# Reading a nanobody's interface with Cas2

The target, the bacterial CRISPR-associated endoribonuclease Cas2: MWVIAMFDLPTDTPKARKAYARFRKDLLEDGFTMMQYSVYSRHCASIENAEVHVKRMGAVVPAQGEVRFLTITDNQFGRIKVYVGKKRQPTTQSPSQLQLF

The starting nanobody: EVQLVESGGGVVQPGGSLRLSCAASGFTGGIINSYWYRQAAGIERELIARIFLFGRISYVDSVKGRFTISRDNSENTMYLQMNSLRAEDTGLYYCAKFIFFDGLEEDLIWGQGTLVTVSS

The predicted pose of the binder on its target:
């Protein structure tokens, strides 16, 4: 199973930005990795294991923040289609997309 | 270099309308959150509207129902439609964007502001 976390957190104050950074660090420490901006994924051995991580991360969502969790199968995750727009020069804004696999 | 440019400020009578724009350029990362703030003379800058990466929107109570935040399809330009303007809406209006930079850094970037004056 894979858990995909998609978060919309406040960043309008210094305190909110610290909470944003803390939540992002907590995701990484819980075994999530960045797919793209504000979208993180974690492999889980079972749906029961996925529910543990969803509840853990849901309990630490900052005030006025929102997080959506999607749990999908390994087959569904492997079928994610990735399209990259043509550019005349190399992009530096997607350095880790290929590293997710 | 990242730049935010506000425009659309001006002088308007009470009950009038203005549409502010914020154009972003020169960034190499992604825009996460976008904000409108305002500052009246002698008062601290206040948040008035925000739009999140996935489209969630919120307003401070004093502008709710009168102001509308939006963005274009490219996400490079954000707007604030201001209706039913009041004298207390007079101030310098700033856009701000929370940007994810290349190298896995995030920062809040500010524009220079556009002046809105509501007077009879």
């Amino acid at each position: 199973m894979w858990v995909i976390a998609m978060f919309d957190l406040p960043t309008d104050t210094p305190k909110a930005r610290k909470a944003y950074a803390r939540f992002r660090k907590d995701l990484l420490e819980d075994g999530f990795t960045m797919m793209q901006y504000s979208v993180y994924s974690r492999h889980c051995a079972s749906i029961e294991n996925a529910e543990v991580h969803v509840k853990r991360m849901g309990a630490v969502v900052p005030a006025q923040g929102e997080v959506r969790f999607l749990t999908i199968t390994d087959n569904q995750f492997g079928r994610i289609k990735v399209y990259v727009g043509k550019k005349r020069q190399p992009t530096t804004q997607s350095p880790s997309q290929l590293q997710l696999f | 270099e990242v730049q935010l440019v506000e425009s659309g400020g001006g002088v308007v009578q009470p009950g009038g309308s203005l549409r502010l724009s914020c154009a972003a350029s020169g960034f190499t990362g992604g825009i996460i959150n976008s904000y409108w703030y305002r500052q009246a003379a002698g008062i601290e800058r206040e948040l008035i509207a925000r739009i999140f990466l996935f489209g969630r929107i919120s307003y401070v109570d004093s502008v709710k129902g009168r102001f509308t935040i939006s963005r274009d399809n490219s996400e490079n330009t954000m707007y604030l439609q201001m209706n039913s303007l009041r004298a207390e809406d007079t101030g310098l209006y700033y856009c701000a964007k929370f940007i994810f930079f290349d190298g896995l850094e995030e920062d809040l970037i500010w524009g220079q502001g556009t002046l809105v004056t509501v007077s009879s």

The site spans an acidic stretch of Cas2 from Asp8 to Asp12, a helix bearing Arg17, Tyr20 and Arg24, and a patch around Met34 and Tyr37. The nanobody meets it mainly through three loops, CDR1 to CDR3. Numbering is sequential along each chain and follows no antibody scheme.

All structures here are computed, and every binding effect is predicted from them rather than measured. Each round mutates the reference, the best design so far, and its mutations are kept only if the variant does better.

## Polar contacts and their aromatic neighbours

Round 1. Weaker or stronger: the binder with N33D, R50Y and F100I?

Result: Weaker, by prediction. In the reference, binder Asn33 hydrogen-bonds to target Leu9 and Thr11, Arg50 forms a salt bridge with target Asp12, and Phe100 rests against target Arg24, Met34 and Tyr37. The variant cannot be placed reliably, but a more negative surface may suit the acidic stretch poorly.

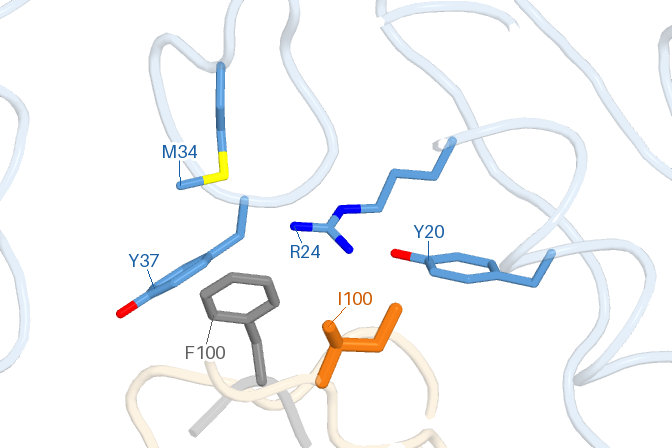
F100I overlaid on the reference pose near target Tyr20, Arg24, Met34 and Tyr37, with the old side chain gray, the new orange and the target blue. Here and below, any dashes link polar atoms that lie close in one sampled model; the text follows the consensus of the predictions, so the two can differ.

Round 2. True or false: N33F, G55S and D102R would favor binding.

Result: False; predicted binding is far worse. Binder Gly55 and Asp102 have little contact to lose, which casts suspicion on replacing polar Asn33 with a bulky ring. No dependable pose confirms this.

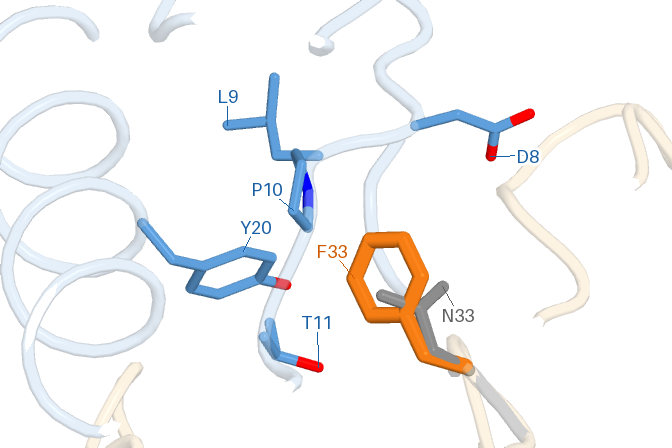
N33F overlaid on the reference pose, near target Asp8 to Thr11.

Round 3. Is the I32Y, R50H, E106N variant an improvement?

Result: No, a predicted step backward. The mutations disturb binder Ile32, which lies against target Tyr20, and two salt bridges: Arg50 to target Asp12 and Glu106 to target Arg24. With the new pose uncertain, any of them could be responsible.

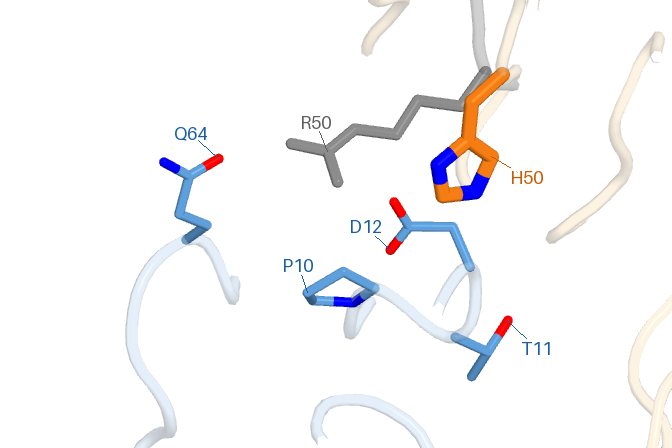
R50H beside target Asp12 and Gln64.

## CDR2 and the hydrophobic contacts

Round 4. Do F52M, R56H and F100V improve recognition of Cas2?

Result: Yes, predicted recognition improves, and this becomes the reference. Binder Met52 preserves the packing on target Asp8 to Pro10, while Val100 meets target Tyr20 and Tyr37, leaving Arg24 and Met34. Binder His56 lacks the arginine's hydrogen bonds to the target backbone, and Arg50 loses its bond to target Gln64. Smaller hydrophobic side chains may fit better, though the contacts alone do not explain the gain.

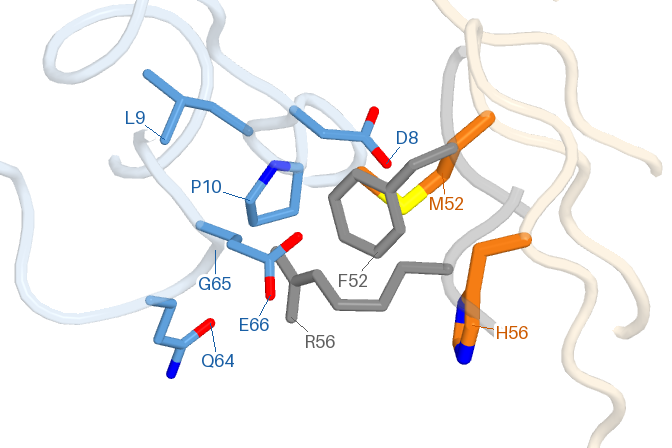
F52M and R56H near target Asp8 to Pro10 and Gln64 to Glu66.

Round 5. Any binding penalty from Y35R, F54H and E106M?

Result: Yes, a large predicted penalty. Binder Tyr35 had hydrogen-bonded to target Thr11 and Asp12, Phe54 had covered target Phe7 and Asp8, and Glu106 had paired with target Arg24. No clear pose emerges; replacing two well-seated rings is a plausible cause.

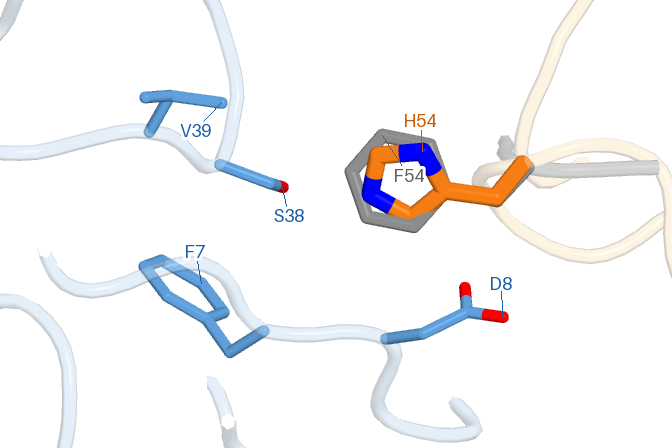
F54H overlaid on the reference pose, near target Phe7 and Asp8.

Round 6. Are I32L, V100P and L108D favorable or unfavorable for binding?

Result: Strongly unfavorable in the model. In the reference, binder Ile32 and Val100 share target Tyr20 and Tyr37, and Leu108 leans on target Arg17. Aspartate could pair with that arginine, but no trustworthy pose shows it, and proline may distort CDR3.

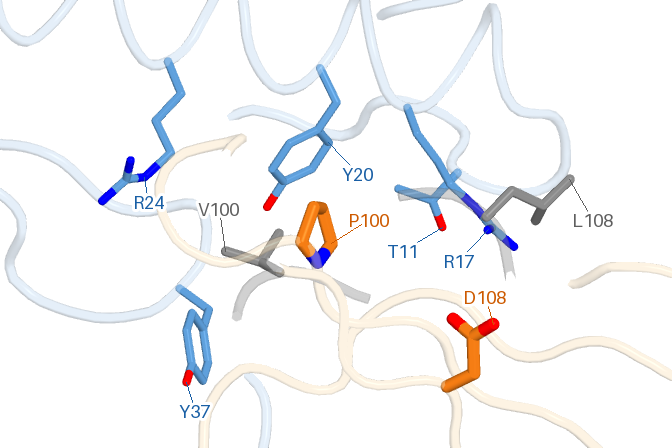
V100P and L108D near target Arg17, Tyr20 and Tyr37.

Round 7. Weaker or stronger: the binder with G30H, M52F and E105L?

Result: Weaker, as modelled. Binder His30 gains packing on target Tyr37, Phe52 touches the same residues as methionine, and position 105 still has no steady partner. Binder Val100, however, loses target Tyr20, which may outweigh the added contact.

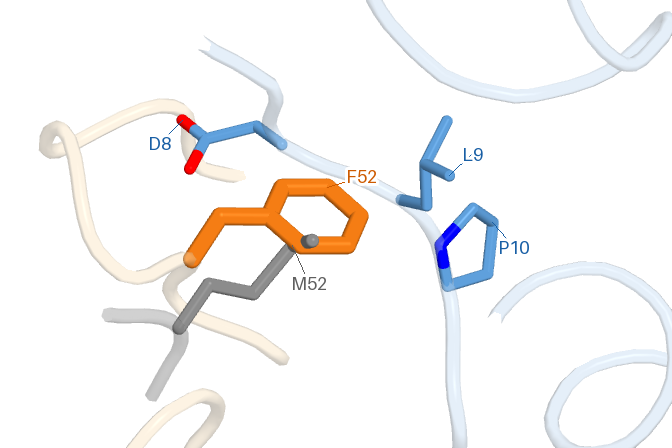
M52F against target Asp8, Leu9 and Pro10.

## CDR1 and its neighbours

Round 8. True or false: N33M, F98I and E106Q would favor binding.

Result: False; they are expected to disfavor it greatly. Binder Phe98 spans target Thr11, Arg17 and Tyr20 in the reference, a reach isoleucine probably lacks. The binder also gives up Asn33's amide and Glu106's charge, and an unresolved pose leaves these effects tangled.

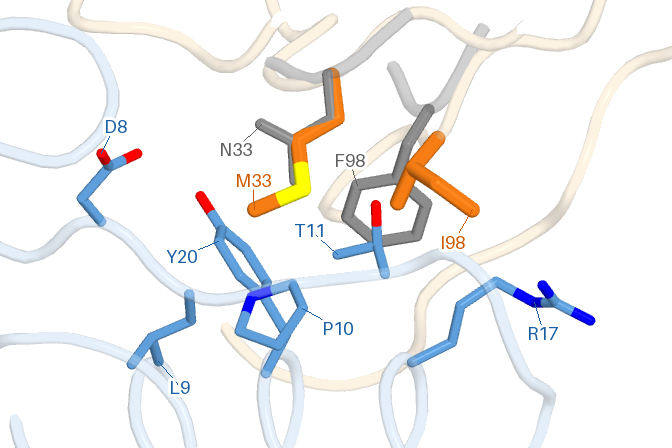
N33M and F98I overlaid on the reference pose, near target Thr11, Arg17 and Tyr20.

Round 9. Is the I32V, N33L, L104I variant an improvement?

Result: No, computed binding slips backward. The binder shifts, and none of the new residues holds a steady contact, so their predecessors' packing and hydrogen bonds disappear. Fresh contacts with target Asp8 and Leu100 apparently fail to compensate.

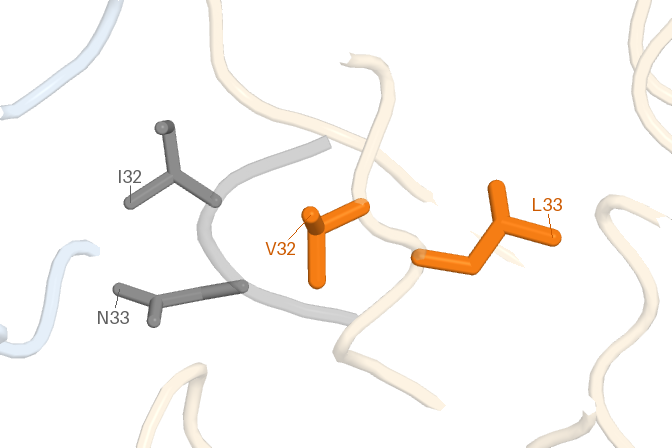
N33L and I32V, with the old binder overlaid on the new pose.

Round 10. Do I32W, L53Y and E106Y improve recognition?

Result: No, predicted recognition worsens sharply. Binder Ile32 had fitted against target Tyr20 and Tyr37, Leu53 had only skimmed the surface, and Glu106 had bridged to target Arg24. Three larger rings may crowd the interface, although the pose is too uncertain to say where.

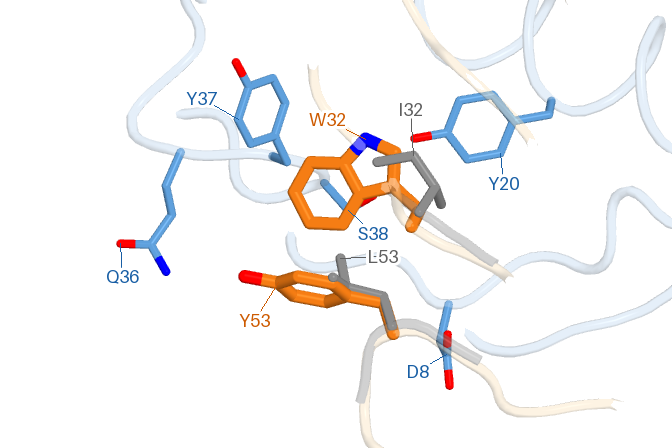
I32W and L53Y overlaid on the reference pose, near target Asp8, Tyr20 and Tyr37.

Round 11. Any binding penalty from G29M, G30Y and Y35N?

Result: Yes, a heavy one is predicted. Binder Asn35 touches target Asp12 but makes none of the tyrosine's hydrogen bonds, and neither glycine replacement finds a lasting partner. The pose moves, separating binder Ile32 from target Tyr20. Asparagine may be too short, or CDR1 may need its glycines' flexibility.

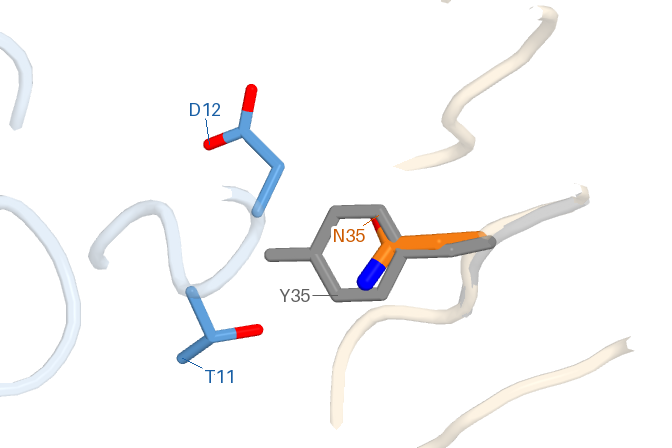
Y35N near target Thr11 and Asp12, with the old binder overlaid on the new pose.

Round 12. Are N33H, L53N and F98V favorable or unfavorable?

Result: Very unfavorable, by prediction. As in round 8, binder position 33 grows, position 98 loses its ring, and no reliable pose is found. That pairing seems a likelier cause than changing the binder's lightly engaged Leu53.

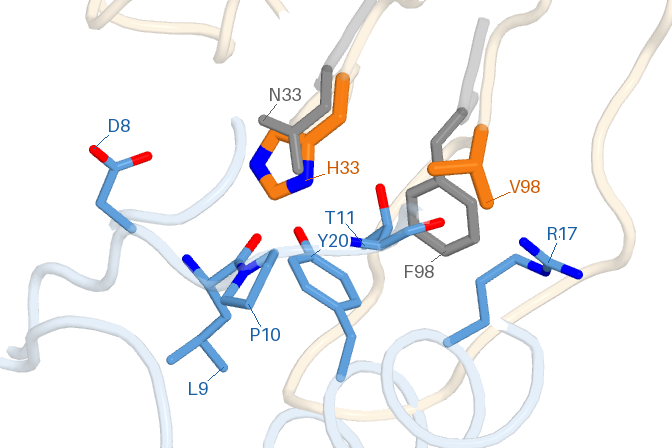
N33H and F98V overlaid on the reference pose, near target Thr11, Arg17 and Tyr20.

## The target's helix and acidic loop

Round 13. Weaker or stronger: the binder with D102E, L104F and E106S?

Result: Weaker, the model says. Binder Asp102's hydrogen bond to target Tyr37 goes, as do the links from binder Leu104 and Glu106 to target Arg24. All three replacements merely graze the helix, suggesting that contacts are surrendered for little return.

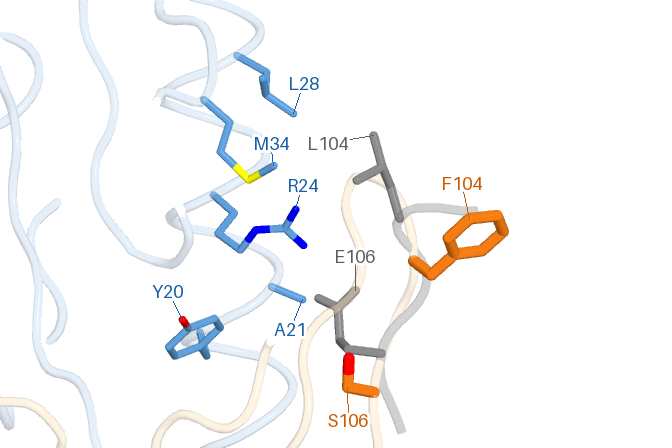
E106S and L104F near target Ala21, Arg24 and Leu28.

Round 14. True or false: Y35L, F54D and E106D would favor binding.

Result: False; computed binding falls steeply. The variant's placement is unclear, but binder Leu35 cannot reproduce tyrosine's hydrogen bonds, Asp54 may be repelled by target Asp8, and Asp106 has less reach toward target Arg24.

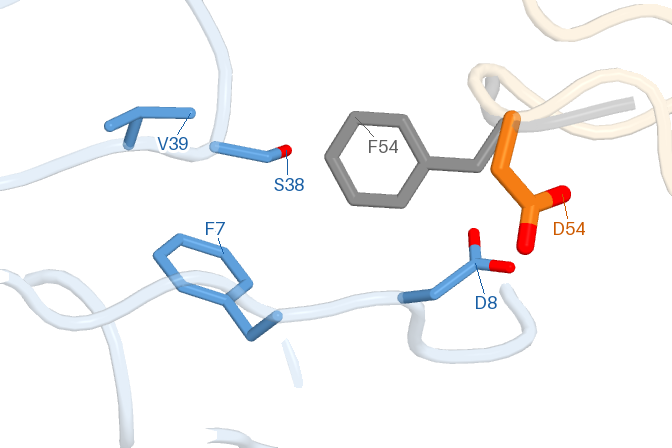
F54D overlaid on the reference pose, near target Phe7 and Asp8.

Round 15. Is the N33T, D102E, E106Y variant an improvement?

Result: Yes, a large predicted improvement, and it becomes the reference. Binder Tyr106 exchanges the salt bridge for packing on target Arg17 while retaining Ala21. Binder Glu102 trades a hydrogen bond for packing on target Met34 and Tyr37. Binder Thr33 only brushes the acidic loop, where several contacts lapse, but Tyr35 adds a hydrogen bond to target Asp12 and Phe54 reaches target Glu66 and Arg68.

Broader packing may explain the gain. Both E106Y and D102E have appeared in losing variants, so a failed combination does not condemn each member.

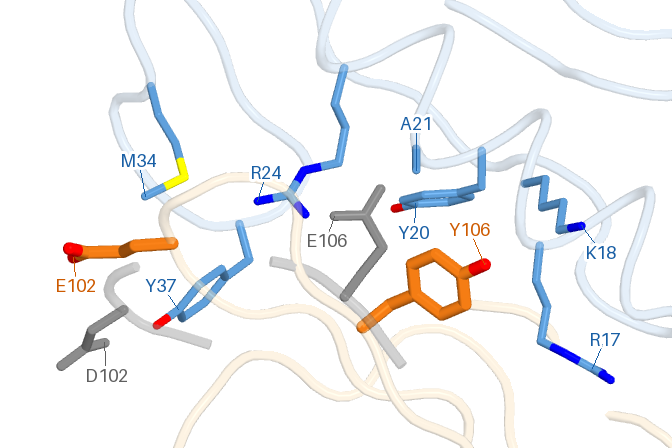
E106Y and D102E near target Arg17, Ala21, Met34 and Tyr37.

Round 16. Do Y35K, L53N and L108W improve recognition?

Result: No, modelled recognition is far worse. In this reference, binder Leu53 nestles against target Asp8, while Leu108 scarcely reaches target Arg17. Losing that Asp8 packing along with binder Tyr35's hydrogen bonds is a likely cost, though the new pose is unsettled.

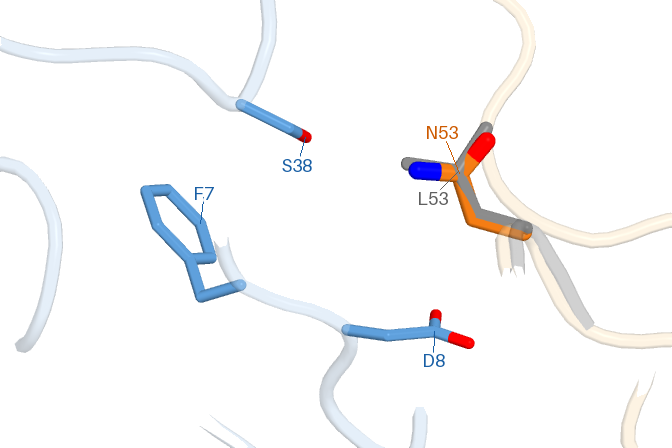
L53N overlaid on the reference pose, near target Phe7, Asp8 and Ser38.

Round 17. Any binding penalty from G29Y, Y35F and F101Y?

Result: Yes, a predicted penalty. Binder Tyr29 gains packing on target Tyr37, and Tyr101 keeps its backbone bond to target Arg24. Binder Phe35 lies against target Thr11 and Asp12 but no longer hydrogen-bonds to them. The missing hydroxyl is the leading suspect, although binder Phe54 also loses target Glu66.

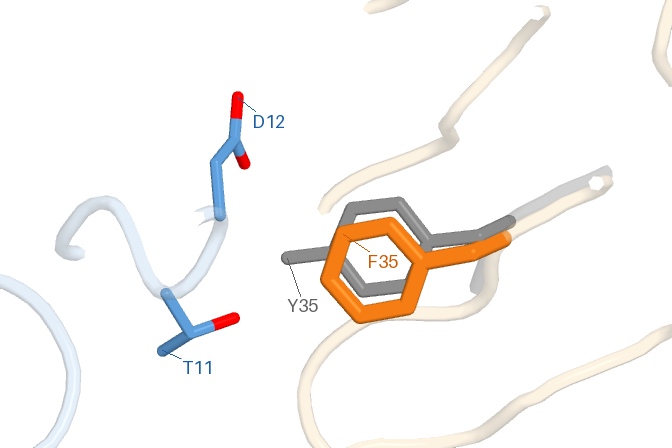
Y35F beside target Thr11 and Asp12.

## The whole interface

The best design carries N33T, F52M, R56H, F100V, D102E and E106Y, from rounds 4 and 15. Its interface is modelled with confidence, and it is predicted to bind far better than the start.

Its sequence: EVQLVESGGGVVQPGGSLRLSCAASGFTGGIITSYWYRQAAGIERELIARIMLFGHISYVDSVKGRFTISRDNSENTMYLQMNSLRAEDTGLYYCAKFIVFEGLEYDLIWGQGTLVTVSS

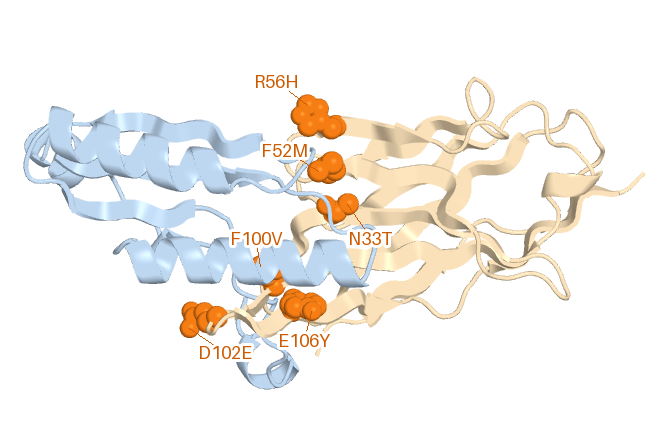
The final complex, with Cas2 pale blue, the binder pale orange and the changed side chains as orange spheres.

What does Cas2 want from a binder? Along its acidic stretch, the predictions favor a hydrogen-bonding tyrosine at binder position 35, an arginine at 50 to pair with target Asp12, and hydrophobic Met52, Leu53 and Phe54 around target Asp8.

Toward the helix, they favor compact binder Ile32 and Val100 against target Tyr20, with aromatic Phe98 and Tyr106 against target Arg17. Binder Leu104 extends the packing along the helix, and Glu102 covers target Met34 and Tyr37.

They argue against bulky residues at binder position 33, where small threonine is accepted, and against replacing Tyr35, making Phe54 polar or shrinking Phe98. Because the mutations always come in groups, each of these preferences remains an inference.